# Fitting a helical minibinder to tRNA dimethylallyltransferase

How can a small protein cover a hydrophobic patch while also satisfying the polar and charged groups around it? That is the problem posed by this site on tRNA dimethylallyltransferase from Alphaproteobacteria, where aliphatic and aromatic side chains lie beside a rim rich in lysine and arginine.

Target sequence: MSIIQLIESKILDSSFDETPIIIISGPTGIGKSNLALSLAKKINGVIINADSMQIYKELKIISSQPSNRDKKLVSHELYSIRSICQSFSVMDWLELVEKKLDEIFNINKIPIIVGGTGLYIKSAINGISKIPKVDKEVLDNCLKLFEKIGIIEFKKLVKKIDENFITKNIDKQRLIRAYSVYLQTGKAISEWHKSSEVNKIYNTFFSILLEQEREKNYKNCENRFDEFIDKGAIEEVRSVKEKNFDRSLPGFKCLGVNWIIKYLDKEISLNDAIVLSKRDTRRYVKRQLTWFRHNFKPDLILRI

Starting binder: SEKEKRRKQAYRYLAFVFRELREIQARRDELREKRAKGEASEDELDEEDATESYIEMVIIFINVVTATL

The predicted pose of the binder on its target:
Amino acid sequence: MSIIQLIESKILDSSFDETPIIIISGPTGIGKSNLALSLAKKINGVIINADSMQIYKELKIISSQPSNRDKKLVSHELYSIRSICQSFSVMDWLELVEKKLDEIFNINKIPIIVGGTGLYIKSAINGISKIPKVDKEVLDNCLKLFEKIGIIEFKKLVKKIDENFITKNIDKQRLIRAYSVYLQTGKAISEWHKSSEVNKIYNTFFSILLEQEREKNYKNCENRFDEFIDKGAIEEVRSVKEKNFDRSLPGFKCLGVNWIIKYLDKEISLNDAIVLSKRDTRRYVKRQLTWFRHNFKPDLILRI
Amino acid sequence: SEKEKRRKQAYRYLAFVFRELREIQARRDELREKRAKGEASEDELDEEDATESYIEMVIIFINVVTATL
């Protein structure tokens, strides 16, 4: 079974009542973007950036933003949307994600959030969706009940707990969602919607964490940094340096930028800048892996 | 008003971030104490490093948000 087929299978097993918001997370260099692209092509998805450095227009090469070829294959959102000199917070990112999710759902596509910035991912899950995930056992019991009594009787059950939720076009998926949320939480789905009045999106997340043997991930990151140099990362950083931006700005935390600036300032050799950048990247990967292991509970872990 | 909606959203976000920060700092303090006692495992030393890095990032984002209010 292919990785994409496995993901599709797991989404179907989850019995979502509405289109899920897919999250692909993992450390830098592990292949999140390639998986996201392949999945998006298969399921008619739109990719949304969740990497805080890929926001910046000036850092396309060194932050590994998607190629023009990739952008022609699948829609990519929230890449290169700010200058490094502009303030940009996770609150700004959440507002943009909410707007894009609404747009994507309105054209019947599937949003795929891709990145390794843990704060962004936790903030999306906690800040966008207010309705708790329903346990598989509770959901399965609801599905069995629906099969037993049929849609007419099930509507009566949902109407008792949430009079205002029933609409003219309500279907099985929405009925199951409404009843299962109530069984799980003791609180009707309309009550949850009211508590999230500034947040219109009520879809459930399906989160995927990519894992890989650490040494393989390190090697991929090192090779990728050599590719950045070949593609013009030094000239990209030179252009940033020449604008005399405030060096305390968050974009300057992008891996390799400050070492390349030191090379351009004649403080270190190019080889030293590359070696130090690769070292910092390996340390960052270790921190990402450690953070995800302790602070993130994905729906699916894929070892690749 | 749109301004009021943005303020409410910012307040909700700050409440989430401050709650997240409190929990993470409590764990960081626990890990620091274990290290000081010589009781931290290698995984817990790695966790402390990752947690310190995450706290730094959260504080930066809080400062950016509060500056825009």
């Amino acid at each position: 079974m292919s990785i994409i087929q496995l993901i599709e299978s797991k989404i179907l097993d989850s019995s979502f009542d509405e289109t899920p918001i897919i999250i692909i997370s993992g450390p830098t260099g592990i292949g999140k973007s390639n998986l996201a692209l392949s999945l998006a092509k298969k399921i008619n998805g739109v990719i949304i950036n969740a990497d805080s450095m890929q926001i910046y227009k000036e850092l396309k090469i060194i932050s590994s933003q998607p190629s023009n070829r990739d952008k022609k294959l699948v829609s990519h959102e929230l890449y290169s949307i700010r200058s490094i000199c502009q303030s940009f917070s996770v609150m700004d990112w959440l507002e943009l994600v909410e707007k894009k999710l609404d747009e994507i759902f309105n054209i019947n596509k599937i949003p795929i959030i891709v990145g390794g910035t843990g704060l962004y991912i936790k903030s999306a899950i906690n800040g966008i969706s207010k309705i708790p995930k329903v346990d598989k056992e509770v959901l399965d019991n609801c599905l069995k009940l629906f099969e037993k009594i049929g849609i007419i009787e099930f509507k009566k059950l949902v109407k008792k707990i949430d009079e205002n939720f029933i609409t003219k076009n309500i279907d099985k998926q929405r009925l199951i969602r409404a009843y299962s949320v109530y069984l799980q939480t003791g609180k009707a789905i309309s009550e949850w919607h009211k508590s999230s009045e500034v947040n219109k999106i009520y879809n459930t997340f399906f989160s995927i964490l990519l894992e890989q043997e650490r040494e393989k991930n390190y090697k991929n990151c090192e090779n990728r940094f050599d590719e950045f140099i070949d593609k013009g990362a030094i000239e990209e950083v030179r252009s940033v340096k020449e604008k005399n931006f405030d060096r305390s700005l968050p974009g300057f935390k992008c891996l390799g930028v400050n070492w390349i600036i030191k090379y351009l300032d004649k403080e270190i050799s190019l080889n030293d800048a590359i070696v130090l950048s690769k070292r910092d990247t390996r340390r960052y990967v270790k921190r990402q892996l450690t953070w995800f292991r302790h602070n993130f509970k994905p729906d699916l872990i894929l070892r690749i | 008003s749109e301004k009021e909606k943005r303020r409410k959203q910012a307040y909700r976000y700050l409440a989430f971030v401050f709650r997240e920060l409190r929990e993470i700092q409590a764990r960081r303090d626990e890990l620091r104490e274990k290290r000081a006692k010589g009781e931290a495992s290698e995984d817990e030393l790695d966790e402390e490093d990752a947690t310190e890095s995450y706290i730094e990032m959260v504080i930066i984002f809080i400062n950016v948000v509060t500056a825009t209010l």

The binder meets the site with two helices. Every structure and outcome described here comes from prediction, and none has been measured. Each candidate makes one edit to the parent, meaning the best design so far.

## Helix 2 beside the target's R287 and W291

The first candidate carries A50G, and predicted affinity decreases sharply. In the parent, A50 rests against the target's R287 and T290, but with glycine the binder has no reliably modelled placement. Removing the methyl group probably costs a close fit, and glycine's flexibility may also destabilize the helix.

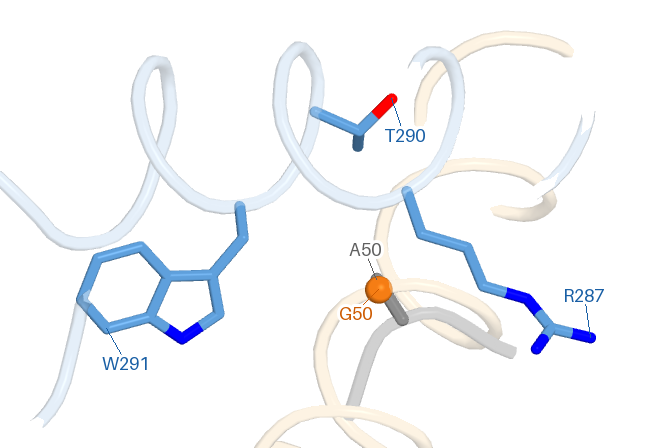
A50G beside target residues R287, T290 and W291, with the old side chain in gray, the new one in orange and the target's residues in blue. Here and below, any dashes link polar atoms that lie close in one sampled model; the description keeps to bonds found in a majority of the models.

D49F, one position earlier, is predicted to be very damaging. The binder's aspartate forms a salt bridge with the target's R287, whereas the phenylalanine variant finds no convincing way to dock. A bulky, uncharged ring is likely a poor substitute for an acid at this basic rim.

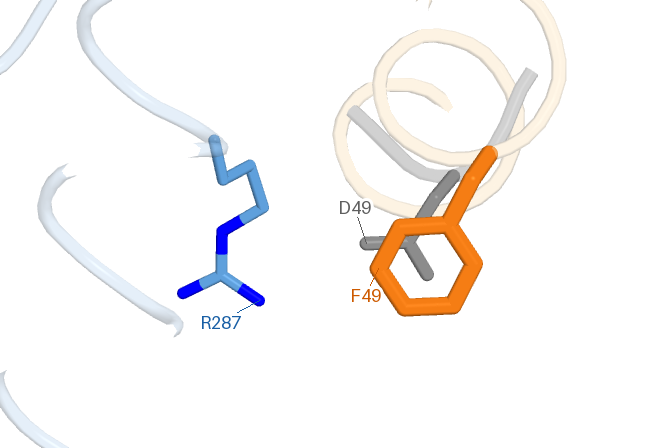
D49F and the target's R287.

Y54W is expected to reduce affinity greatly. The parent's Y54 lies against the target's L119 and W291, and with tryptophan the arrangement of the complex becomes uncertain. Both residues are aromatic, which suggests that the size or shape of the ring matters here.

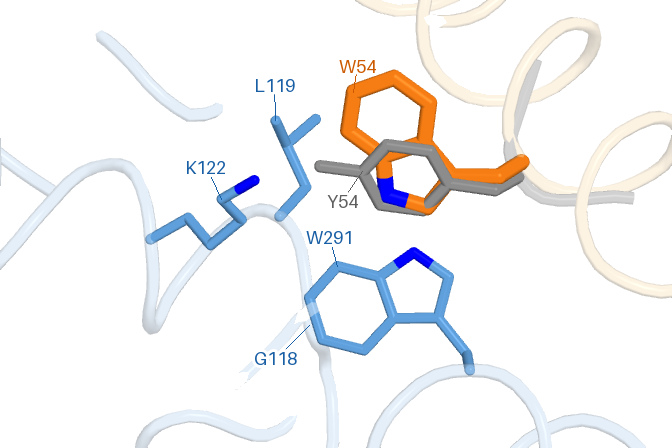
Y54W laid onto the parent's pose, near target residues G118, L119, K122 and W291.

With Y54E, the modelled interaction also gets much weaker. No dependable binding geometry emerges, plausibly because a charged glutamate cannot cover the target's L119 and W291 as a ring does. The starting design remains the parent.

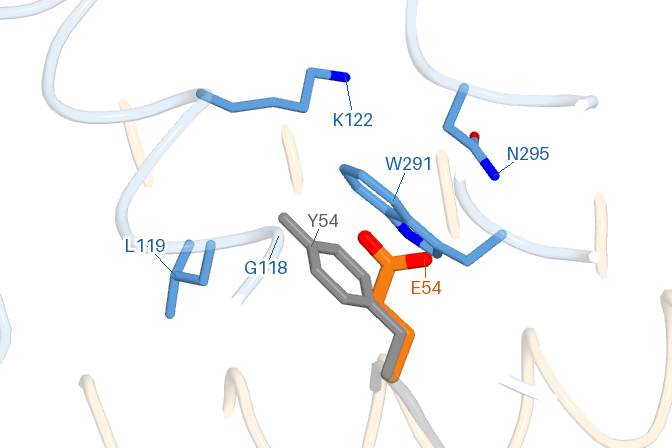
Y54E superimposed on the parent's pose, with target residues L119, K122, W291 and N295.

## Around the hydrophobic patch

V64L, toward the end of helix 2, is predicted to be advantageous. Valine touches the target's S89, while leucine in this model reaches the target's P250. Elsewhere, the binder's F16 loses contact with target S123. The longer side chain may fill the edge of the site better, and this candidate becomes the parent.

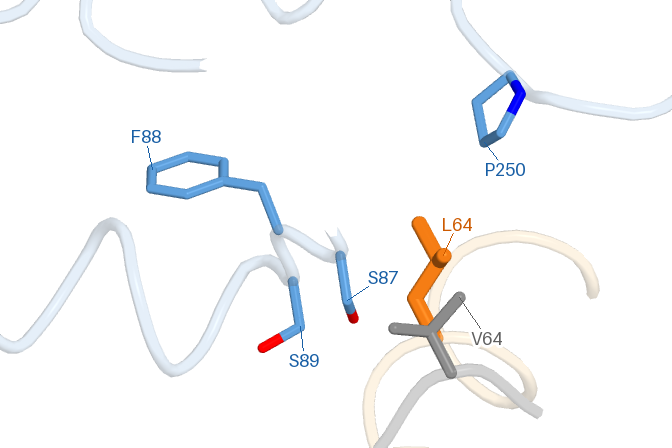
V64L among target residues S87, F88, S89 and P250.

On that parent, Y54F is predicted to be very harmful. Phenylalanine keeps tyrosine's contacts with the target's L119 and W291, and the binder's F16 even regains target S123, so the contacts do not explain the loss. Only a hydroxyl is removed, which implies that it contributes in some way.

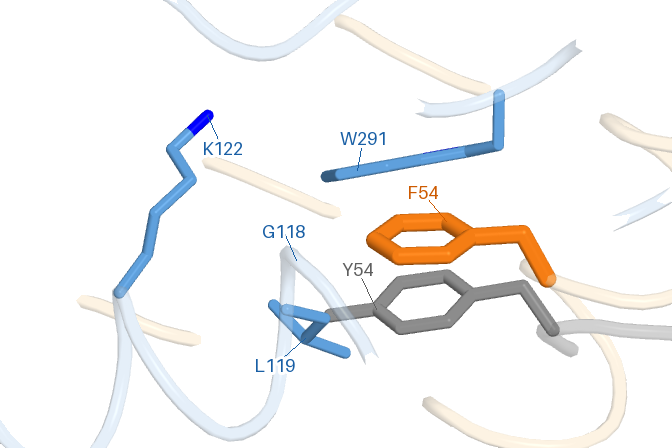
Y54F with target residues G118, L119, K122 and W291.

Predicted affinity decreases with R6V, near the start of helix 1. The parent's arginine leans on the target's M91 and forms salt bridges with its D92 and E95, while valine makes no consistent contact. Although the binder's F16 and V58 pick up contacts with target S123 and L119, respectively, these apparently cannot replace a long, positive side chain beside two acids.

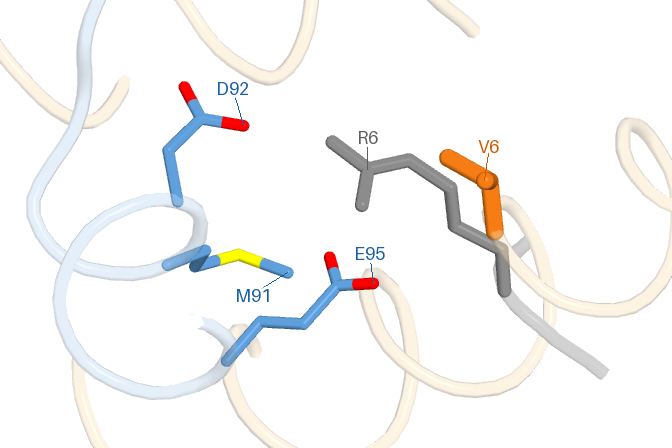
R6V facing target residues M91, D92 and E95.

F61L, in helix 2, makes the modelled interaction far weaker. The parent's phenylalanine sits against the target's V90, L119 and Y120, and the leucine variant cannot be placed with confidence. Leucine is branched where phenylalanine is flat, so hydrophobic character alone seems insufficient.

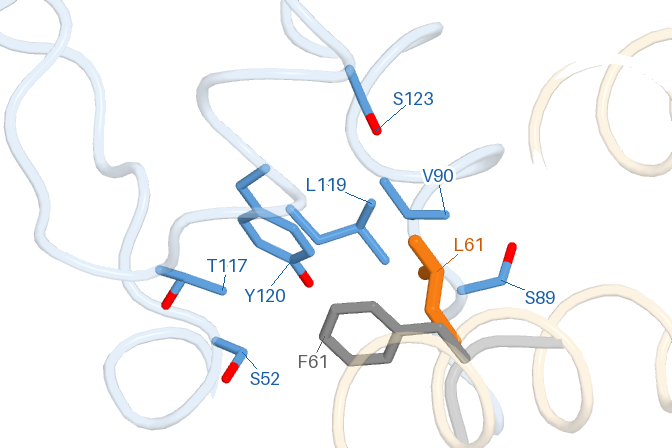
F61L laid onto the parent's pose, surrounded by target residues including V90, L119 and Y120.

Y54W is tried again, now alongside L64, and is once more predicted to be severely damaging. Tyrosine's fit against the target's L119 and W291 gives way to an unresolved complex. The leucine farther along the helix evidently does not compensate.

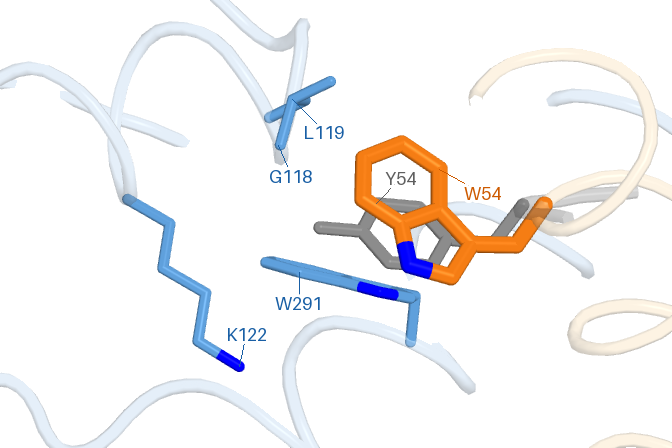
Y54W overlaid on the parent's pose, beside target residues G118, L119, K122 and W291.

Repeating Y54E on this parent is likewise expected to reduce affinity steeply. The ring that covers the target's L119 and W291 is gone, and the binder's position is again in doubt. Together, the variants at position 54 suggest a need for both tyrosine's ring and its polar tip.

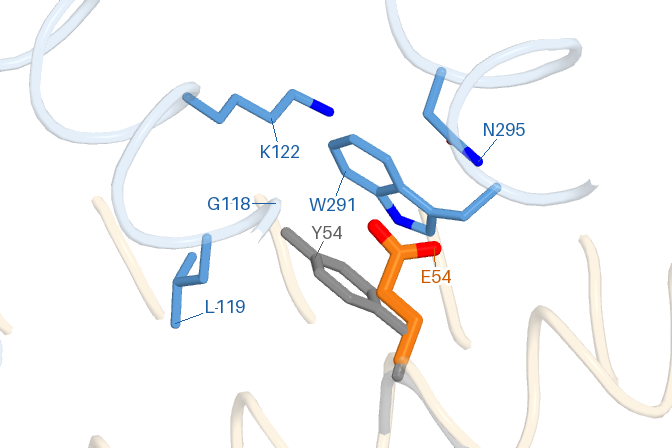
Y54E placed on the parent's pose, with target residues L119, K122, W291 and N295.

The next candidate carries F61N, and predicted affinity increases greatly. Asparagine gives up the contact with the target's Y120, keeps those with V90 and L119, and adds a hydrogen bond to the V90 backbone. The binder's A50 also gains contact with target W291, and its V58 with target L119.

Leucine is smaller than phenylalanine too, so size alone is an unlikely explanation. More plausibly, the amide satisfies a backbone group that neither hydrocarbon side chain can, letting the helix settle against the patch. The parent now carries F61N and V64L.

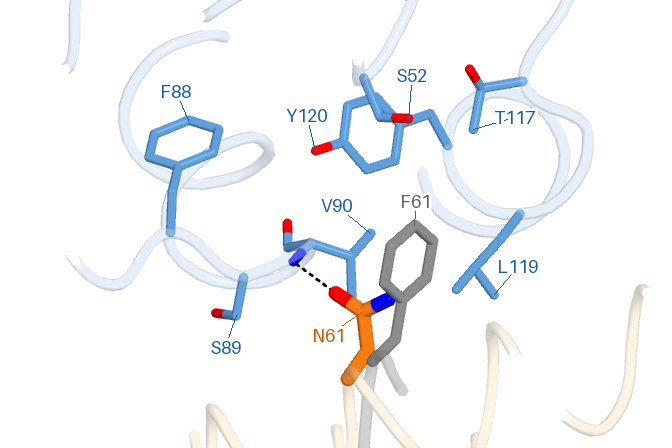
F61N among target residues including S89, V90, L119 and Y120.

## The polar rim

R12E, in helix 1, leaves predicted affinity essentially unchanged. The parent's arginine lies near the target's K130, another positive charge, while glutamate only grazes that lysine. Reversing the charge looks attractive, but flexible side chains screened by water may gain little without forming a steady pair. The edit is not kept.

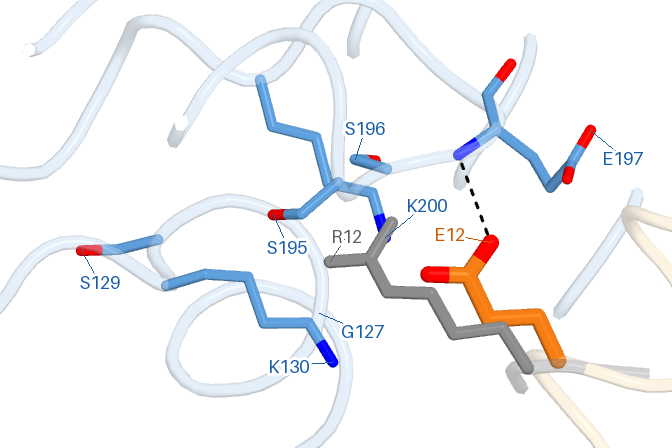
R12E near target residues including S129, K130 and E197.

In helix 2, E47H is predicted to be tolerated, with no clear gain. Glutamate and histidine both rest against the target's H294, suggesting that this contact does not depend on a negative charge. The parent keeps E47.

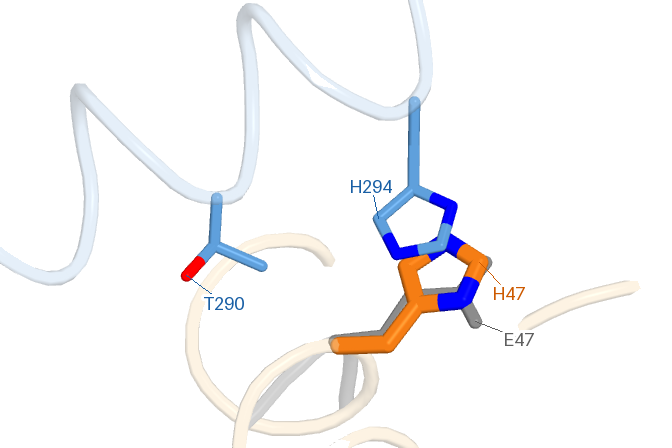
E47H beside target residues T290 and H294.

E23Q, back in helix 1, is predicted to be harmless but no help. Neither side chain engages the target consistently. A salt bridge appears between the binder's E20 and the target's K133 without shifting the outcome, and the parent stays as it is.

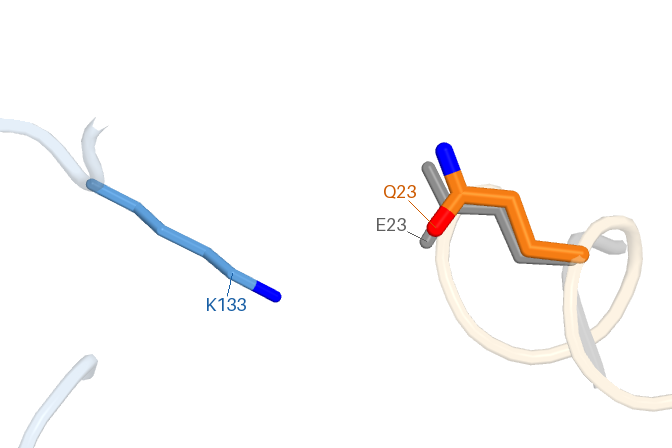
E23Q and the target's K133.

## The face of helix 1 over the target's V90 and L119

Y13M is expected to enhance affinity. In the parent, tyrosine touches the target's V90 and L94 and hydrogen bonds to its S123. Methionine loses that bond, retains both nonpolar contacts and adds the target's M91, while the binder's F16 gains contact with target K122. A flexible hydrophobic chain may follow this surface better than a rigid ring, and Y13M is carried forward.

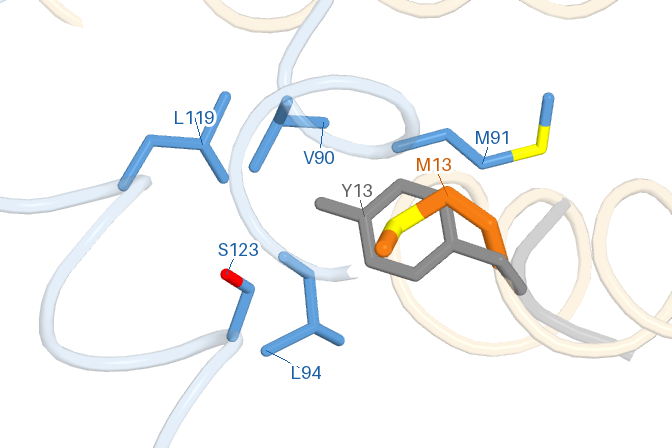
Y13M with target residues V90, M91, L94, L119 and S123.

One turn along the helix, F16D weakens the modelled interaction. Phenylalanine spreads across the target's K122, S123 and N126, whereas aspartate holds no lasting contact, and the binder's V58 also loses target L119. Even with a lysine nearby, a short acid seems unable to replace the ring's broad surface. F16 stays.

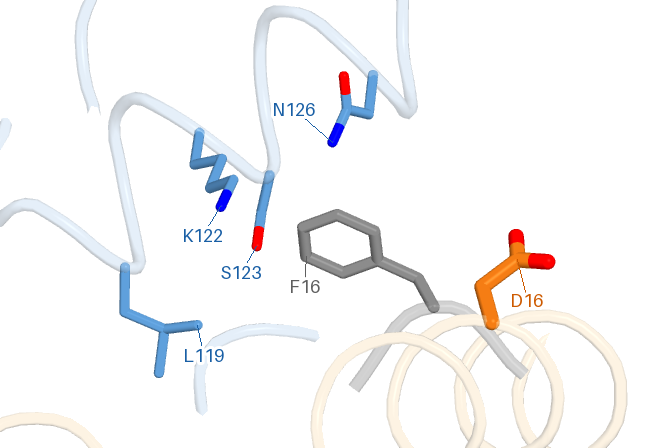
F16D opposite target residues L119, K122, S123 and N126.

With V17L, predicted affinity holds about level. Valine only brushes the target's V90 and L119, while leucine sits against both, and the binder's F16 also reaches L119. Extra contacts do not always make a better design, and these give no clue why. The edit is not adopted.

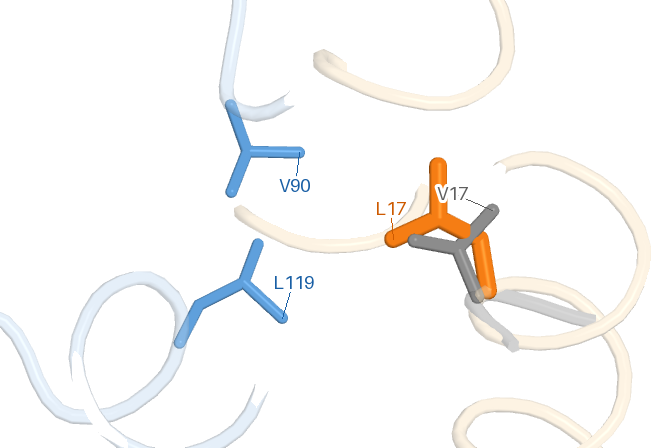
V17L next to target residues V90 and L119.

## The interface as a whole

The best design combines Y13M, F61N and V64L, and its predicted affinity is far higher than that of the start. Its interface is modelled with confidence. In this complex the binder's L64 lies against target S89, so the P250 contact seen earlier may not be what makes leucine useful.

Final binder: SEKEKRRKQAYRMLAFVFRELREIQARRDELREKRAKGEASEDELDEEDATESYIEMVIININLVTATL

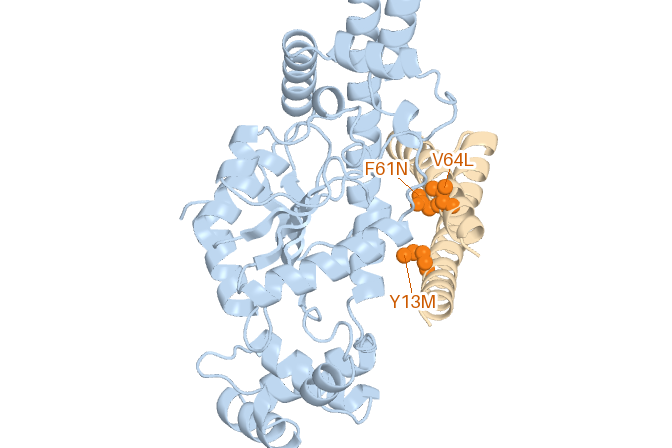
The whole final complex, with the target in pale blue, the binder in pale orange and the side chains that differ from the start as orange spheres.

The predictions favor a binder that covers the target's V90, M91, L119 and W291 with closely matched side chains. On helix 2, that means alanine at 50, tyrosine at 54 and an asparagine at 61 that can hydrogen bond to the target's backbone, with leucine at 64 on the edge. On helix 1, they favor a flexible methionine at 13 and a broad ring at 16. Around this core they prefer complementary charges, with binder R6 facing target D92 and E95, and binder D49 facing target R287. The binder's E20, D43, D46 and E56 also pair with basic target residues, though no candidate tests them.

Binder positions 12, 17, 23 and 47 appear more forgiving, at least for the one alternative tried at each. The predictions argue against glycine at 50, leucine at 61, aspartate at 16, replacing the tyrosine at 54, and trading the salt bridges at 6 and 49 for hydrophobic side chains.